Mutations in a minibinder designed against a NUDIX hydrolase

The target is a NUDIX hydrolase from a Candidatus Saccharibacteria bacterium.

Target sequence: MSEMVQLVDEDGNFQRAVERDEVDEYPDLHMVIVELVLMNSVGEFLYHERHPSKSEAGKIDHVCGAVREGETPEEAARREALEEVELEVGELKEVARGVNEYGRYRMLFVGEFDQVPTLSPTNEEASYVAKATLDELQAIQTAGQLFVNSFFSSIDQAVSI

Starting binder sequence: MSVREKMTPEERRVYDRFVADARAAGAIDPSVIQFLVRQAVEDPLAGIMFLAYKEYRAERRAQ

Here is the predicted structure of the unmutated complex.
């Protein structure tokens, strides 16, 4: 059974809920996704490596996922944080929204973390979770580590608030 | 082309020693990733070691 996800128009107005595998049948509508940048008080960002079973496997990413039928975007961000990096987040602040270059209606949240979680061995979302400063992330990018396309721009949006 | 194939001969020697040592020691401490990433800011070779360590971990998870 695929999960039921929300589709919106370009302005973010709800249109319908569909099964995840039916999203491509509505090319004029946009699946709502959340992205969550997690920062601590000393300027470090939580990040994870996408699990080998996922698309873009091995790339470094932020917490992200589709908004399900019946949940708010903030609830989706909390659920995805728990599922992907096994972190219970506190207060979240939405800092940006709109249709991205992949045709998704993306809503960007910022939250805080205190300690890097220890992932359960059964986690199938992330190979590992870690923390780093922006300089450290840029250094491994220079070394050849791949990141999802939005990774650094989402950090830029998060810190510009 | 692999990360190793792009290295200078000096980098390759360090890389091969790191991989050999990691295999001989068994499981690597999970904090090694954060250490290597931190060191990569000042030492490009540490960034290369980070990528090598990830390839080793990927091989172990596939088994």
């Amino acid at each position: 059974m695929s999960e039921m996800v929300q589709l919106v128009d370009e302005d973010g107005n709800f249109q319908r809920a569909v099964e995840r595998d039916e999203v491509d049948e509505y090319p004029d509508l946009h699946m709502v996704i959340v992205e969550l940048v997690l920062m601590n008080s000393v300027g470090e960002f939580l990040y994870h490596e996408r699990h080998p079973s996922k698309s873009e496997a091995g790339k470094i990413d932020h917490v992200c996922g589709a908004v399900r039928e019946g949940e708010t975007p903030e609830e989706a961000a909390r659920r995805e944080a728990l599922e992907e990096v096994e972190l219970e987040v506190g207060e979240l602040k939405e800092v940006a929204r709109g249709v991205n270059e992949y045709g998704r209606y993306r809503m960007l949240f910022v939250g805080e973390f205190d300690q890097v979680p220890t992932l359960s061995p059964t986690n199938e979302e992330a190979s590992y979770v870690a923390k780093a400063t922006l300089d450290e992330l840029q250094a491994i990018q220079t070394a050849g580590q791949l990141f999802v396309n939005s990774f650094f721009s989402s950090i830029d949006q998060a810190v510009s608030i | 082309m692999s990360v190793r194939e792009k290295m200078t001969p000096e980098e390759r020697r360090v890389y091969d020693r790191f991989v050999a040592d990691a295999r001989a020691a068994g499981a690597i401490d999970p904090s090694v990733i954060q250490f290597l990433v931190r060191q990569a800011v000042e030492d490009p070779l540490a960034g290369i070691m980070f990528l090598a360590y990830k390839e080793y971990r990927a091989e172990r998870r596939a088994q």

All structures described here, and all gains, losses and neutral effects, are computed estimates rather than measurements.

1. With Gly47→Ala, in helix 3, the binder is predicted to bind the target more avidly. Both residues only graze target Ala143. Binder Gln34 shifts from target Ala130 to Lys131 and binder Arg38 gains a salt bridge to target Glu44, while binder Leu51 and Arg57 lose their packing on target Gly144 and Tyr128, respectively. Alanine's greater helix propensity may contribute. The variant becomes the parent, the design on which the next step builds.

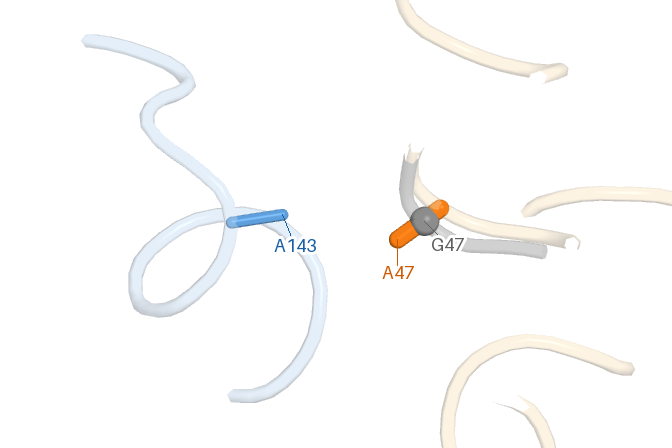
Gly47→Ala beside target Ala143, with the old side chain in gray, the new one in orange and the target in blue. Here and below, any dashes link polar atoms that lie close in one sampled model; the text follows the consensus of the predictions, so the two can differ.

2. The computed annotation for Pro30→Asp, in helix 2, is affinity-enhancing. Either residue only brushes target Tyr128, but binder Ala47 now rests on target Ile140, and binder Arg57 adds a hydrogen bond to target Ser127 and regains Tyr128. Binder Arg38 loses a salt bridge to target Glu136. The benefit may be indirect, since aspartate suits the start of a helix. The mutation is carried forward with Ala47.

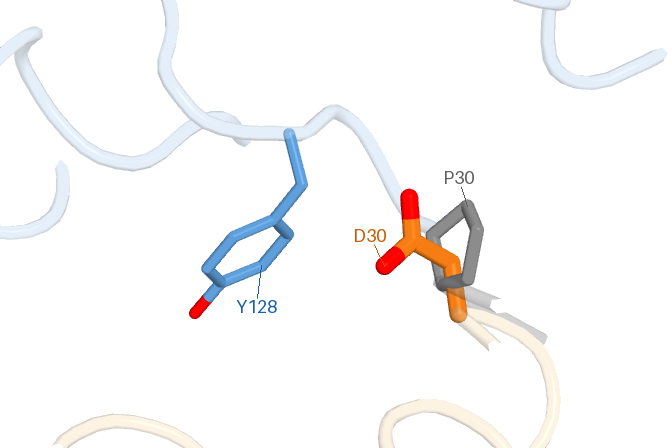
Pro30→Asp beside target Tyr128.

3. In the Phe50→Gln variant, predicted binding is far weaker than in the parent. The phenylalanine, in helix 3, lies against target Ile140 and Gln145, and with glutamine the binder cannot be reliably placed. A flexible amide is probably a poor substitute for a ring covering nonpolar surface. Phe50 is retained.

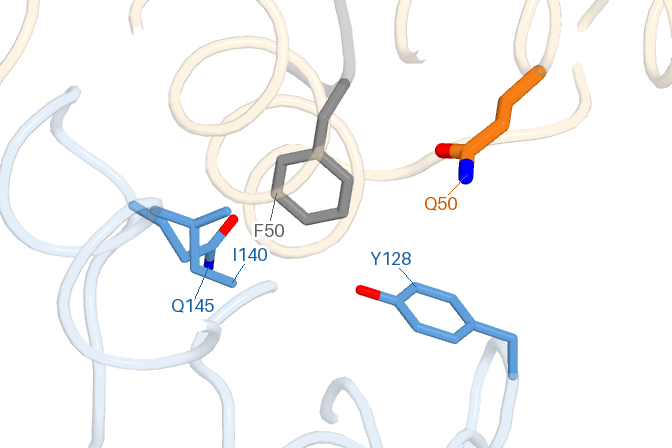
Phe50→Gln laid onto the parent's pose, with target Tyr128, Ile140 and Gln145.

4. Per the model, Lys54→Glu severely impairs recognition of the target. This helix 3 lysine forms a salt bridge with target Glu49, leans on Tyr128 and hydrogen-bonds to Gln145. The variant has no dependable binding arrangement, plausibly because a second carboxylate beside target Glu49 turns attraction into repulsion. The parent is unchanged.

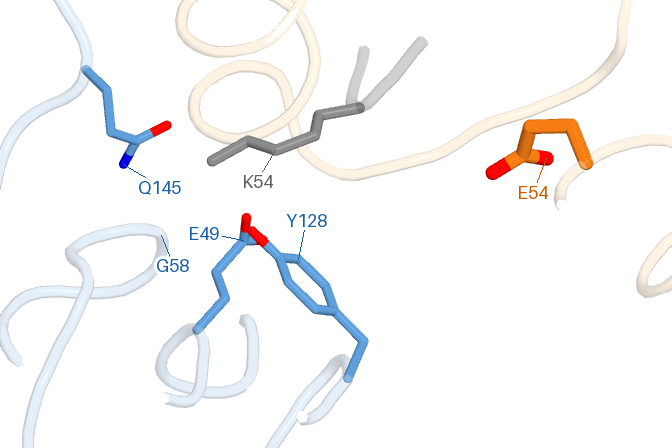
Lys54→Glu laid onto the parent's pose, with target Glu49, Gly58, Tyr128 and Gln145.

5. With Arg38→Met, the binder is expected to bind much as before. The helix 2 arginine sits against target Glu136, which methionine hardly reaches. Neither that packing nor the positive charge appears essential. The mutation is not adopted.

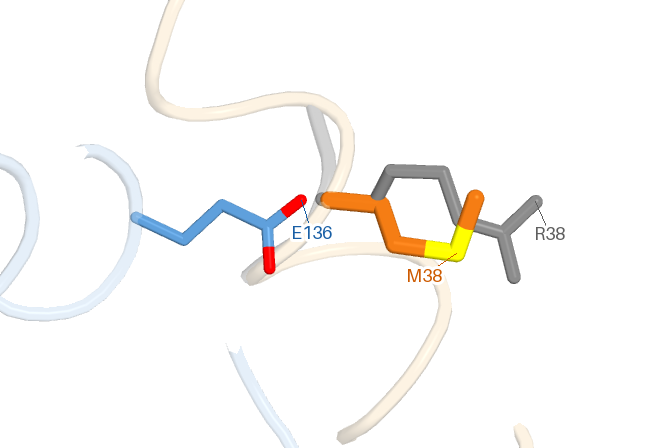
Arg38→Met beside target Glu136.

6. The computed annotation for Ala47→Gly is roughly affinity-neutral. Glycine gives up the packing on target Ile140 and only skims Ala143, while binder Leu51 recovers its contact with target Gly144. The advantage of alanine in step 1 is thus not evident once Asp30 is present. The parent keeps Ala47.

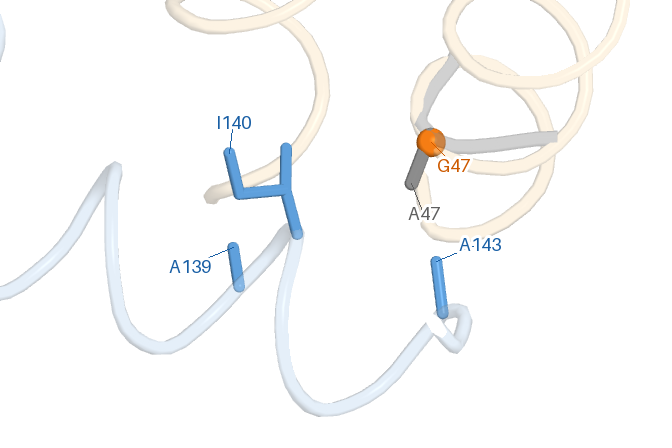
Ala47→Gly with target Ala139, Ile140 and Ala143.

7. In the Asp30→Asn variant, modelled binding is weaker than in the parent. The marginal contact with target Tyr128 persists, but binder Gln34 slips from target Lys131 to Ala130, binder Ala47 leaves target Ile140, and binder Arg57 loses a hydrogen bond to target Ser127. Removing the charge at a similar side-chain size may subtly change how the helices sit. Asp30 stays.

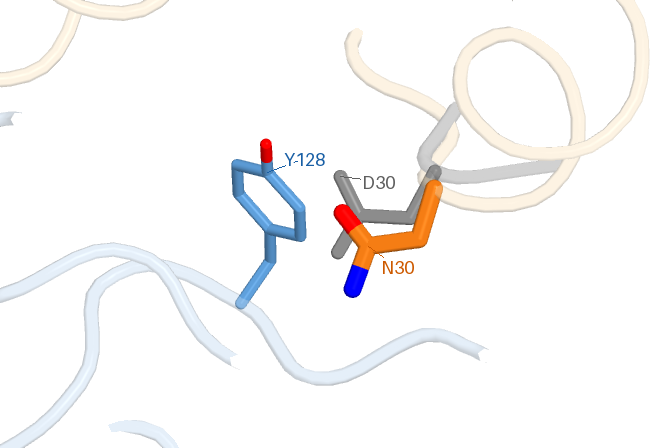
Asp30→Asn beside target Tyr128.

8. Per the model, Lys54→Tyr greatly impairs recognition. No well-defined complex emerges. Tyrosine can pack and hydrogen-bond, but it cannot reproduce the lysine's salt bridge to target Glu49, and its rigid ring may fit poorly beside target Tyr128. The mutation is discarded.

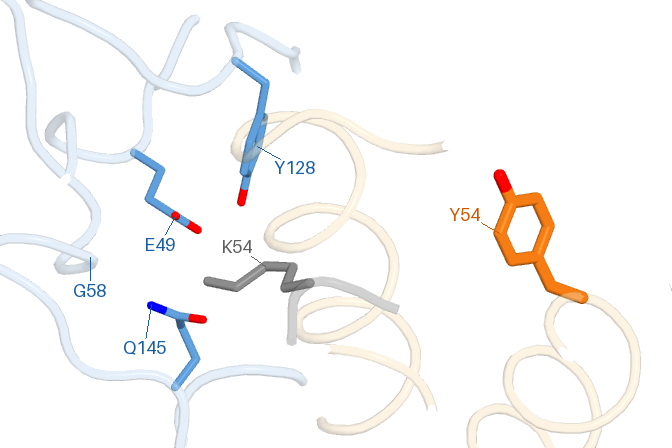
Lys54→Tyr laid onto the parent's pose, with target Glu49, Gly58, Tyr128 and Gln145.

9. With Phe50→His, the binder is predicted to bind far less avidly. Its placement on the target becomes uncertain. Histidine is aromatic but smaller and more polar, so together with step 3 this suggests that the surface at target Ile140 and Gln145 calls for hydrophobic bulk. Phe50 remains.

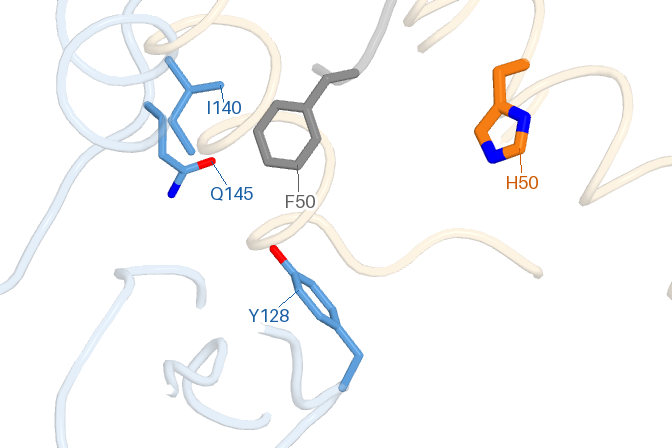
Phe50→His laid onto the parent's pose, with target Tyr128, Ile140 and Gln145.

10. The computed annotation for Asp21→Glu is approximately affinity-neutral. This helix 1 position makes no lasting contact with the target in either form, and the mutation preserves its charge. The parent stands.

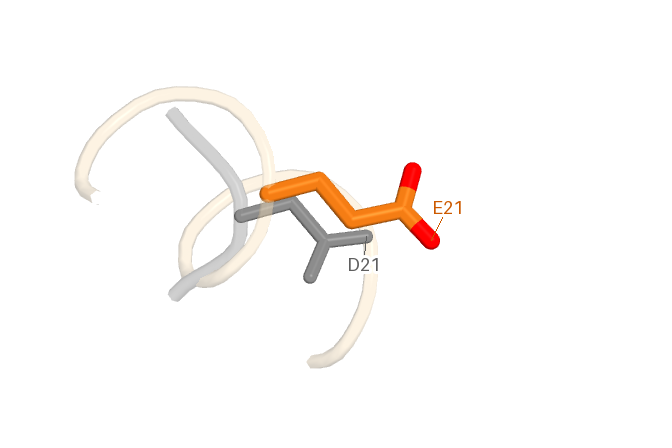
Asp21→Glu, with no target residue close enough to be drawn.

11. In the Ala40→Val variant, predicted binding is much weaker than in the parent. The helix 2 alanine lightly touches target Ala139 and Ile140, whereas valine presses on both. Meanwhile binder Arg38, Ala47 and Leu51 lose their packing on target Glu136, Ile140 and Gln145, respectively. The branched side chain may act as a wedge, gaining contact at its neighbours' expense. Ala40 is kept.

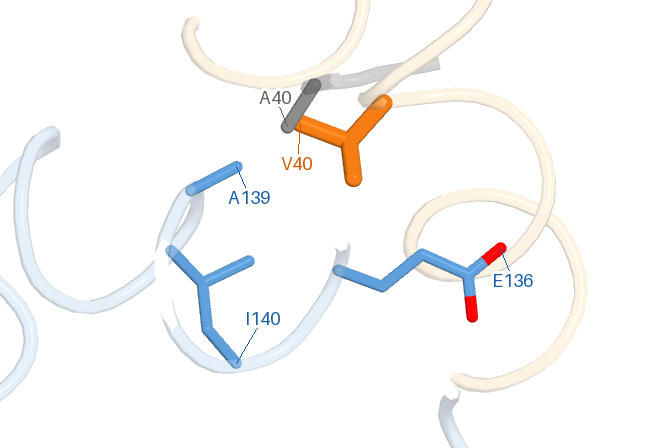
Ala40→Val with target Glu136, Ala139 and Ile140.

12. Per the model, Ala47→Val strongly impairs recognition. Valine keeps the contact with target Ile140 and adds Ala143, but binder Val37 and Arg38 both come away from target Glu136. As at position 40, extra bulk seems to prevent close seating against the target helix. The variant is set aside.

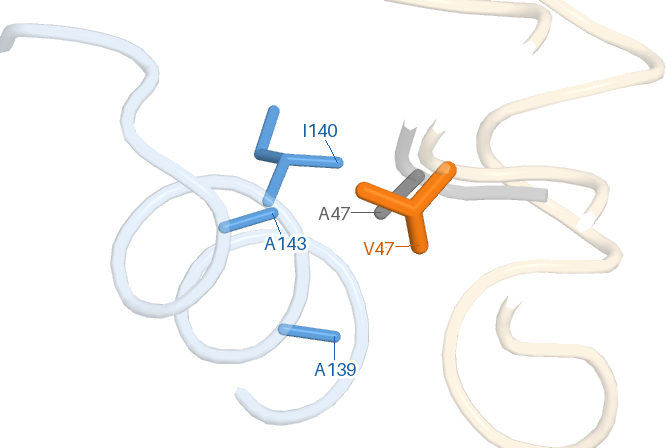
Ala47→Val with target Ala139, Ile140 and Ala143.

13. With Asp30→Gly, the binder is expected to bind about as well as before. Glycine makes only glancing contact with target Tyr128, Val129 and Ala130. Binder Arg57 trades its hydrogen bonds to target Ser127 for a salt bridge with Glu49, and binder Ala47 leaves target Ile140. Binder Lys54 gains a hydrogen bond to the backbone of target Gly58, and binder Arg61 meets target Pro52. These gains may offset the losses, which would explain why glycine is tolerated where asparagine is not. The parent retains Asp30.

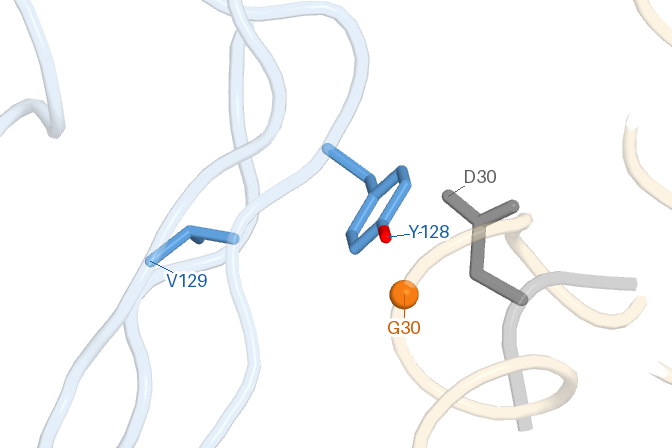
Asp30→Gly with target Tyr128 and Val129.

14. The computed annotation for Lys54→Met is sharply affinity-reducing. The binder has no trustworthy position on the target. Methionine resembles lysine's flexible stalk but lacks its charged tip, which points to the polar bonds with target Glu49 and Gln145 as the main contribution. Lys54 is retained.

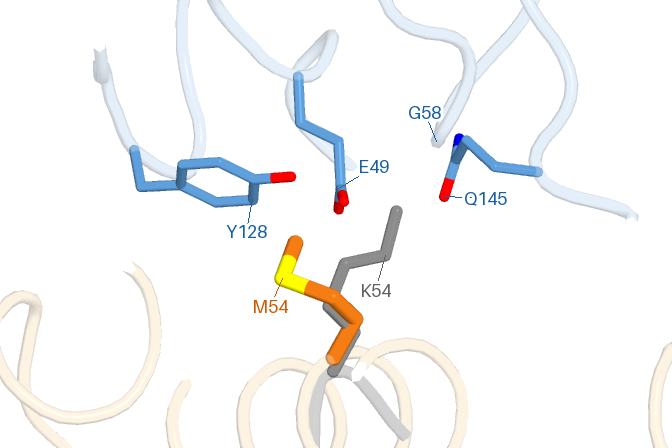
Lys54→Met laid onto the parent's pose, with target Glu49, Gly58, Tyr128 and Gln145.

15. In the Arg61→Phe variant, modelled binding is about as strong as in the parent. The arginine, late in helix 3, only brushes target Pro121, Asn123 and Ser127, and phenylalanine finds no stable partner. Binder Arg57 loses a hydrogen bond to target Ser127 at little apparent cost. The mutation is not carried forward.

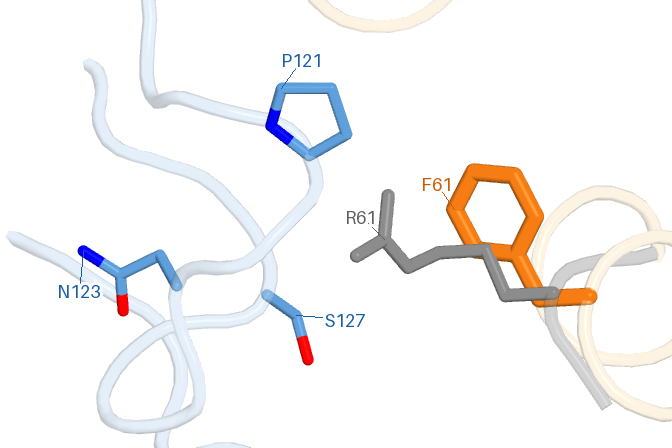
Arg61→Phe with target Pro121, Asn123 and Ser127.

16. Per the model, Arg57→Trp severely impairs recognition. The helix 3 arginine hydrogen-bonds to the backbone and side chain of target Ser127 and lies against Tyr128. Tryptophan maintains no target contact, and binder Ala47 also loses target Ile140. Either the lost bonds or the bulky ring could be responsible. The parent is unchanged.

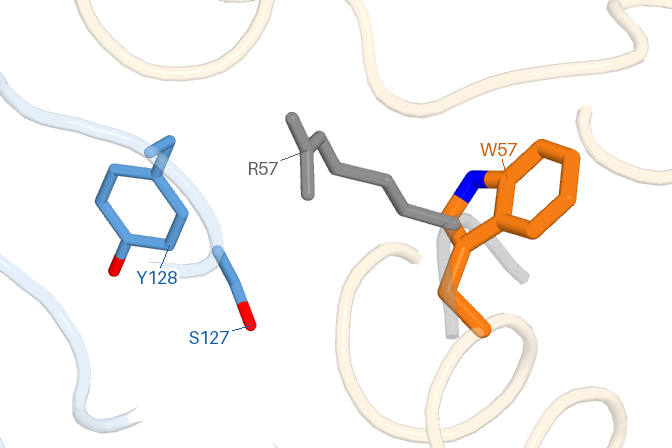
Arg57→Trp with target Ser127 and Tyr128.

17. With Arg23→Lys, the binder is predicted to bind less avidly. Neither residue, in helix 1, has a persistent target contact, yet binder Ala47 loses target Ile140 and binder Arg57 loses a hydrogen bond to target Ser127. The contacts do not explain how this conservative change reaches the interface. Arg23 stays.

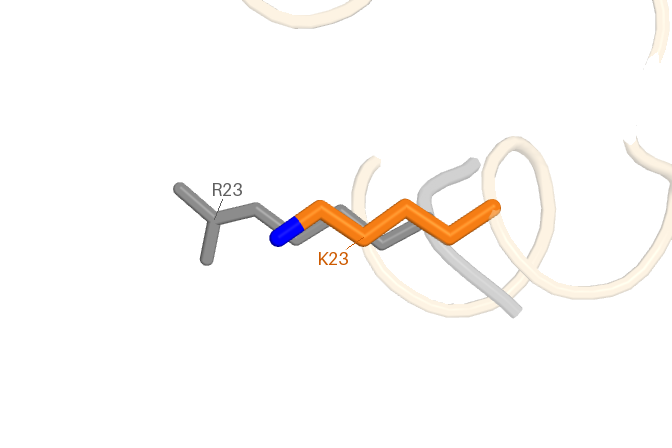
Arg23→Lys, with no target residue close enough to be drawn.

18. The computed annotation for Arg57→Val is roughly affinity-neutral. Valine gives up the contacts with target Ser127 and Tyr128. Binder Val37 and Arg38 also leave target Glu136, while binder Leu51 gains target Gly144. The arginine's bonds therefore appear dispensable, and the penalty in step 16 more likely reflects tryptophan's size or shape. The parent keeps Arg57.

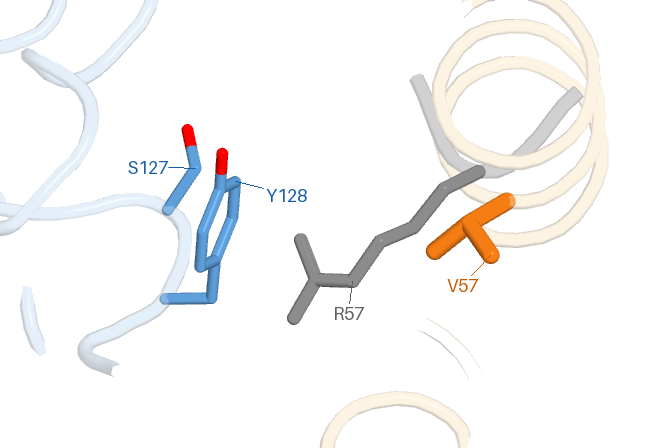
Arg57→Val with target Ser127 and Tyr128.

19. In the Val37→Thr variant, predicted binding is weaker than in the parent. The helix 2 valine rests on target Glu136 and Ile140, whereas threonine keeps only Ile140. Binder Arg38 exchanges packing for a salt bridge with target Glu136, and binder Gln34 and Arg57 each lose a hydrogen bond, to the target's Lys131 backbone and Ser127, respectively. Since the two side chains are similar in shape, a hydroxyl beside nonpolar target Ile140 is a likely liability. Val37 is retained.

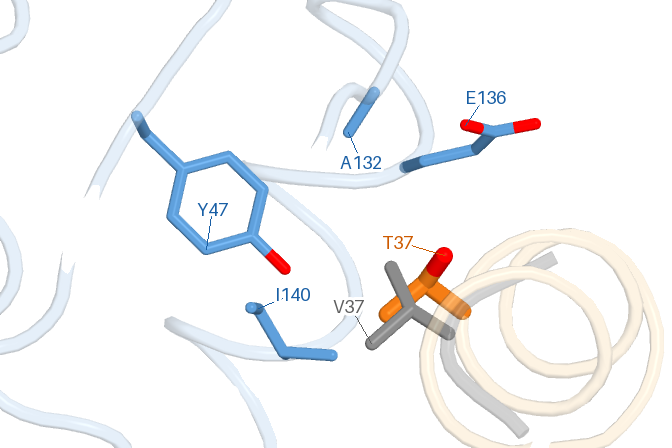
Val37→Thr with target Tyr47, Ala132, Glu136 and Ile140.

The best design overall comes from step 2 and carries Gly47→Ala and Pro30→Asp. It is predicted to bind far better than the starting design, and its interface is modelled with confidence.

Final binder sequence: MSVREKMTPEERRVYDRFVADARAAGAIDDSVIQFLVRQAVEDPLAAIMFLAYKEYRAERRAQ

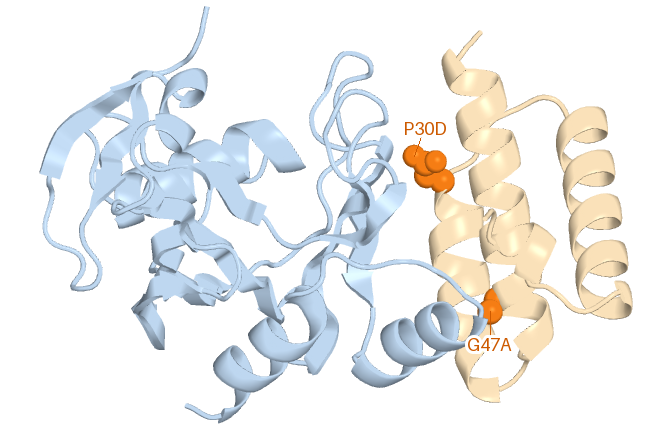
The final complex, with the target in pale blue, the binder in pale orange and the mutated side chains, Asp30 and Ala47, as orange spheres.

The predictions favor a binder that covers target Ile140 with nonpolar side chains from helices 2 and 3 and offers a positive charge to target Glu49. Binder Phe50 and Lys54 appear to carry the interface: polar replacements for the phenylalanine and neutral or acidic replacements for the lysine all cause large predicted losses. Binder position 37 likewise does better with nonpolar valine than with threonine. Small residues are favored at binder positions 40 and 47, facing the target helix at Ala139, Ile140 and Ala143, where valine adds local contact but greatly lowers predicted affinity.

At binder position 30, the predictions favor aspartate, with glycine about equal, over proline or asparagine. Binder positions 38, 57 and 61 tolerate methionine, valine and phenylalanine, respectively, so their arginines seem individually optional. Even so, the predictions argue against tryptophan at binder position 57 and, despite its lack of steady target contact, lysine at position 23.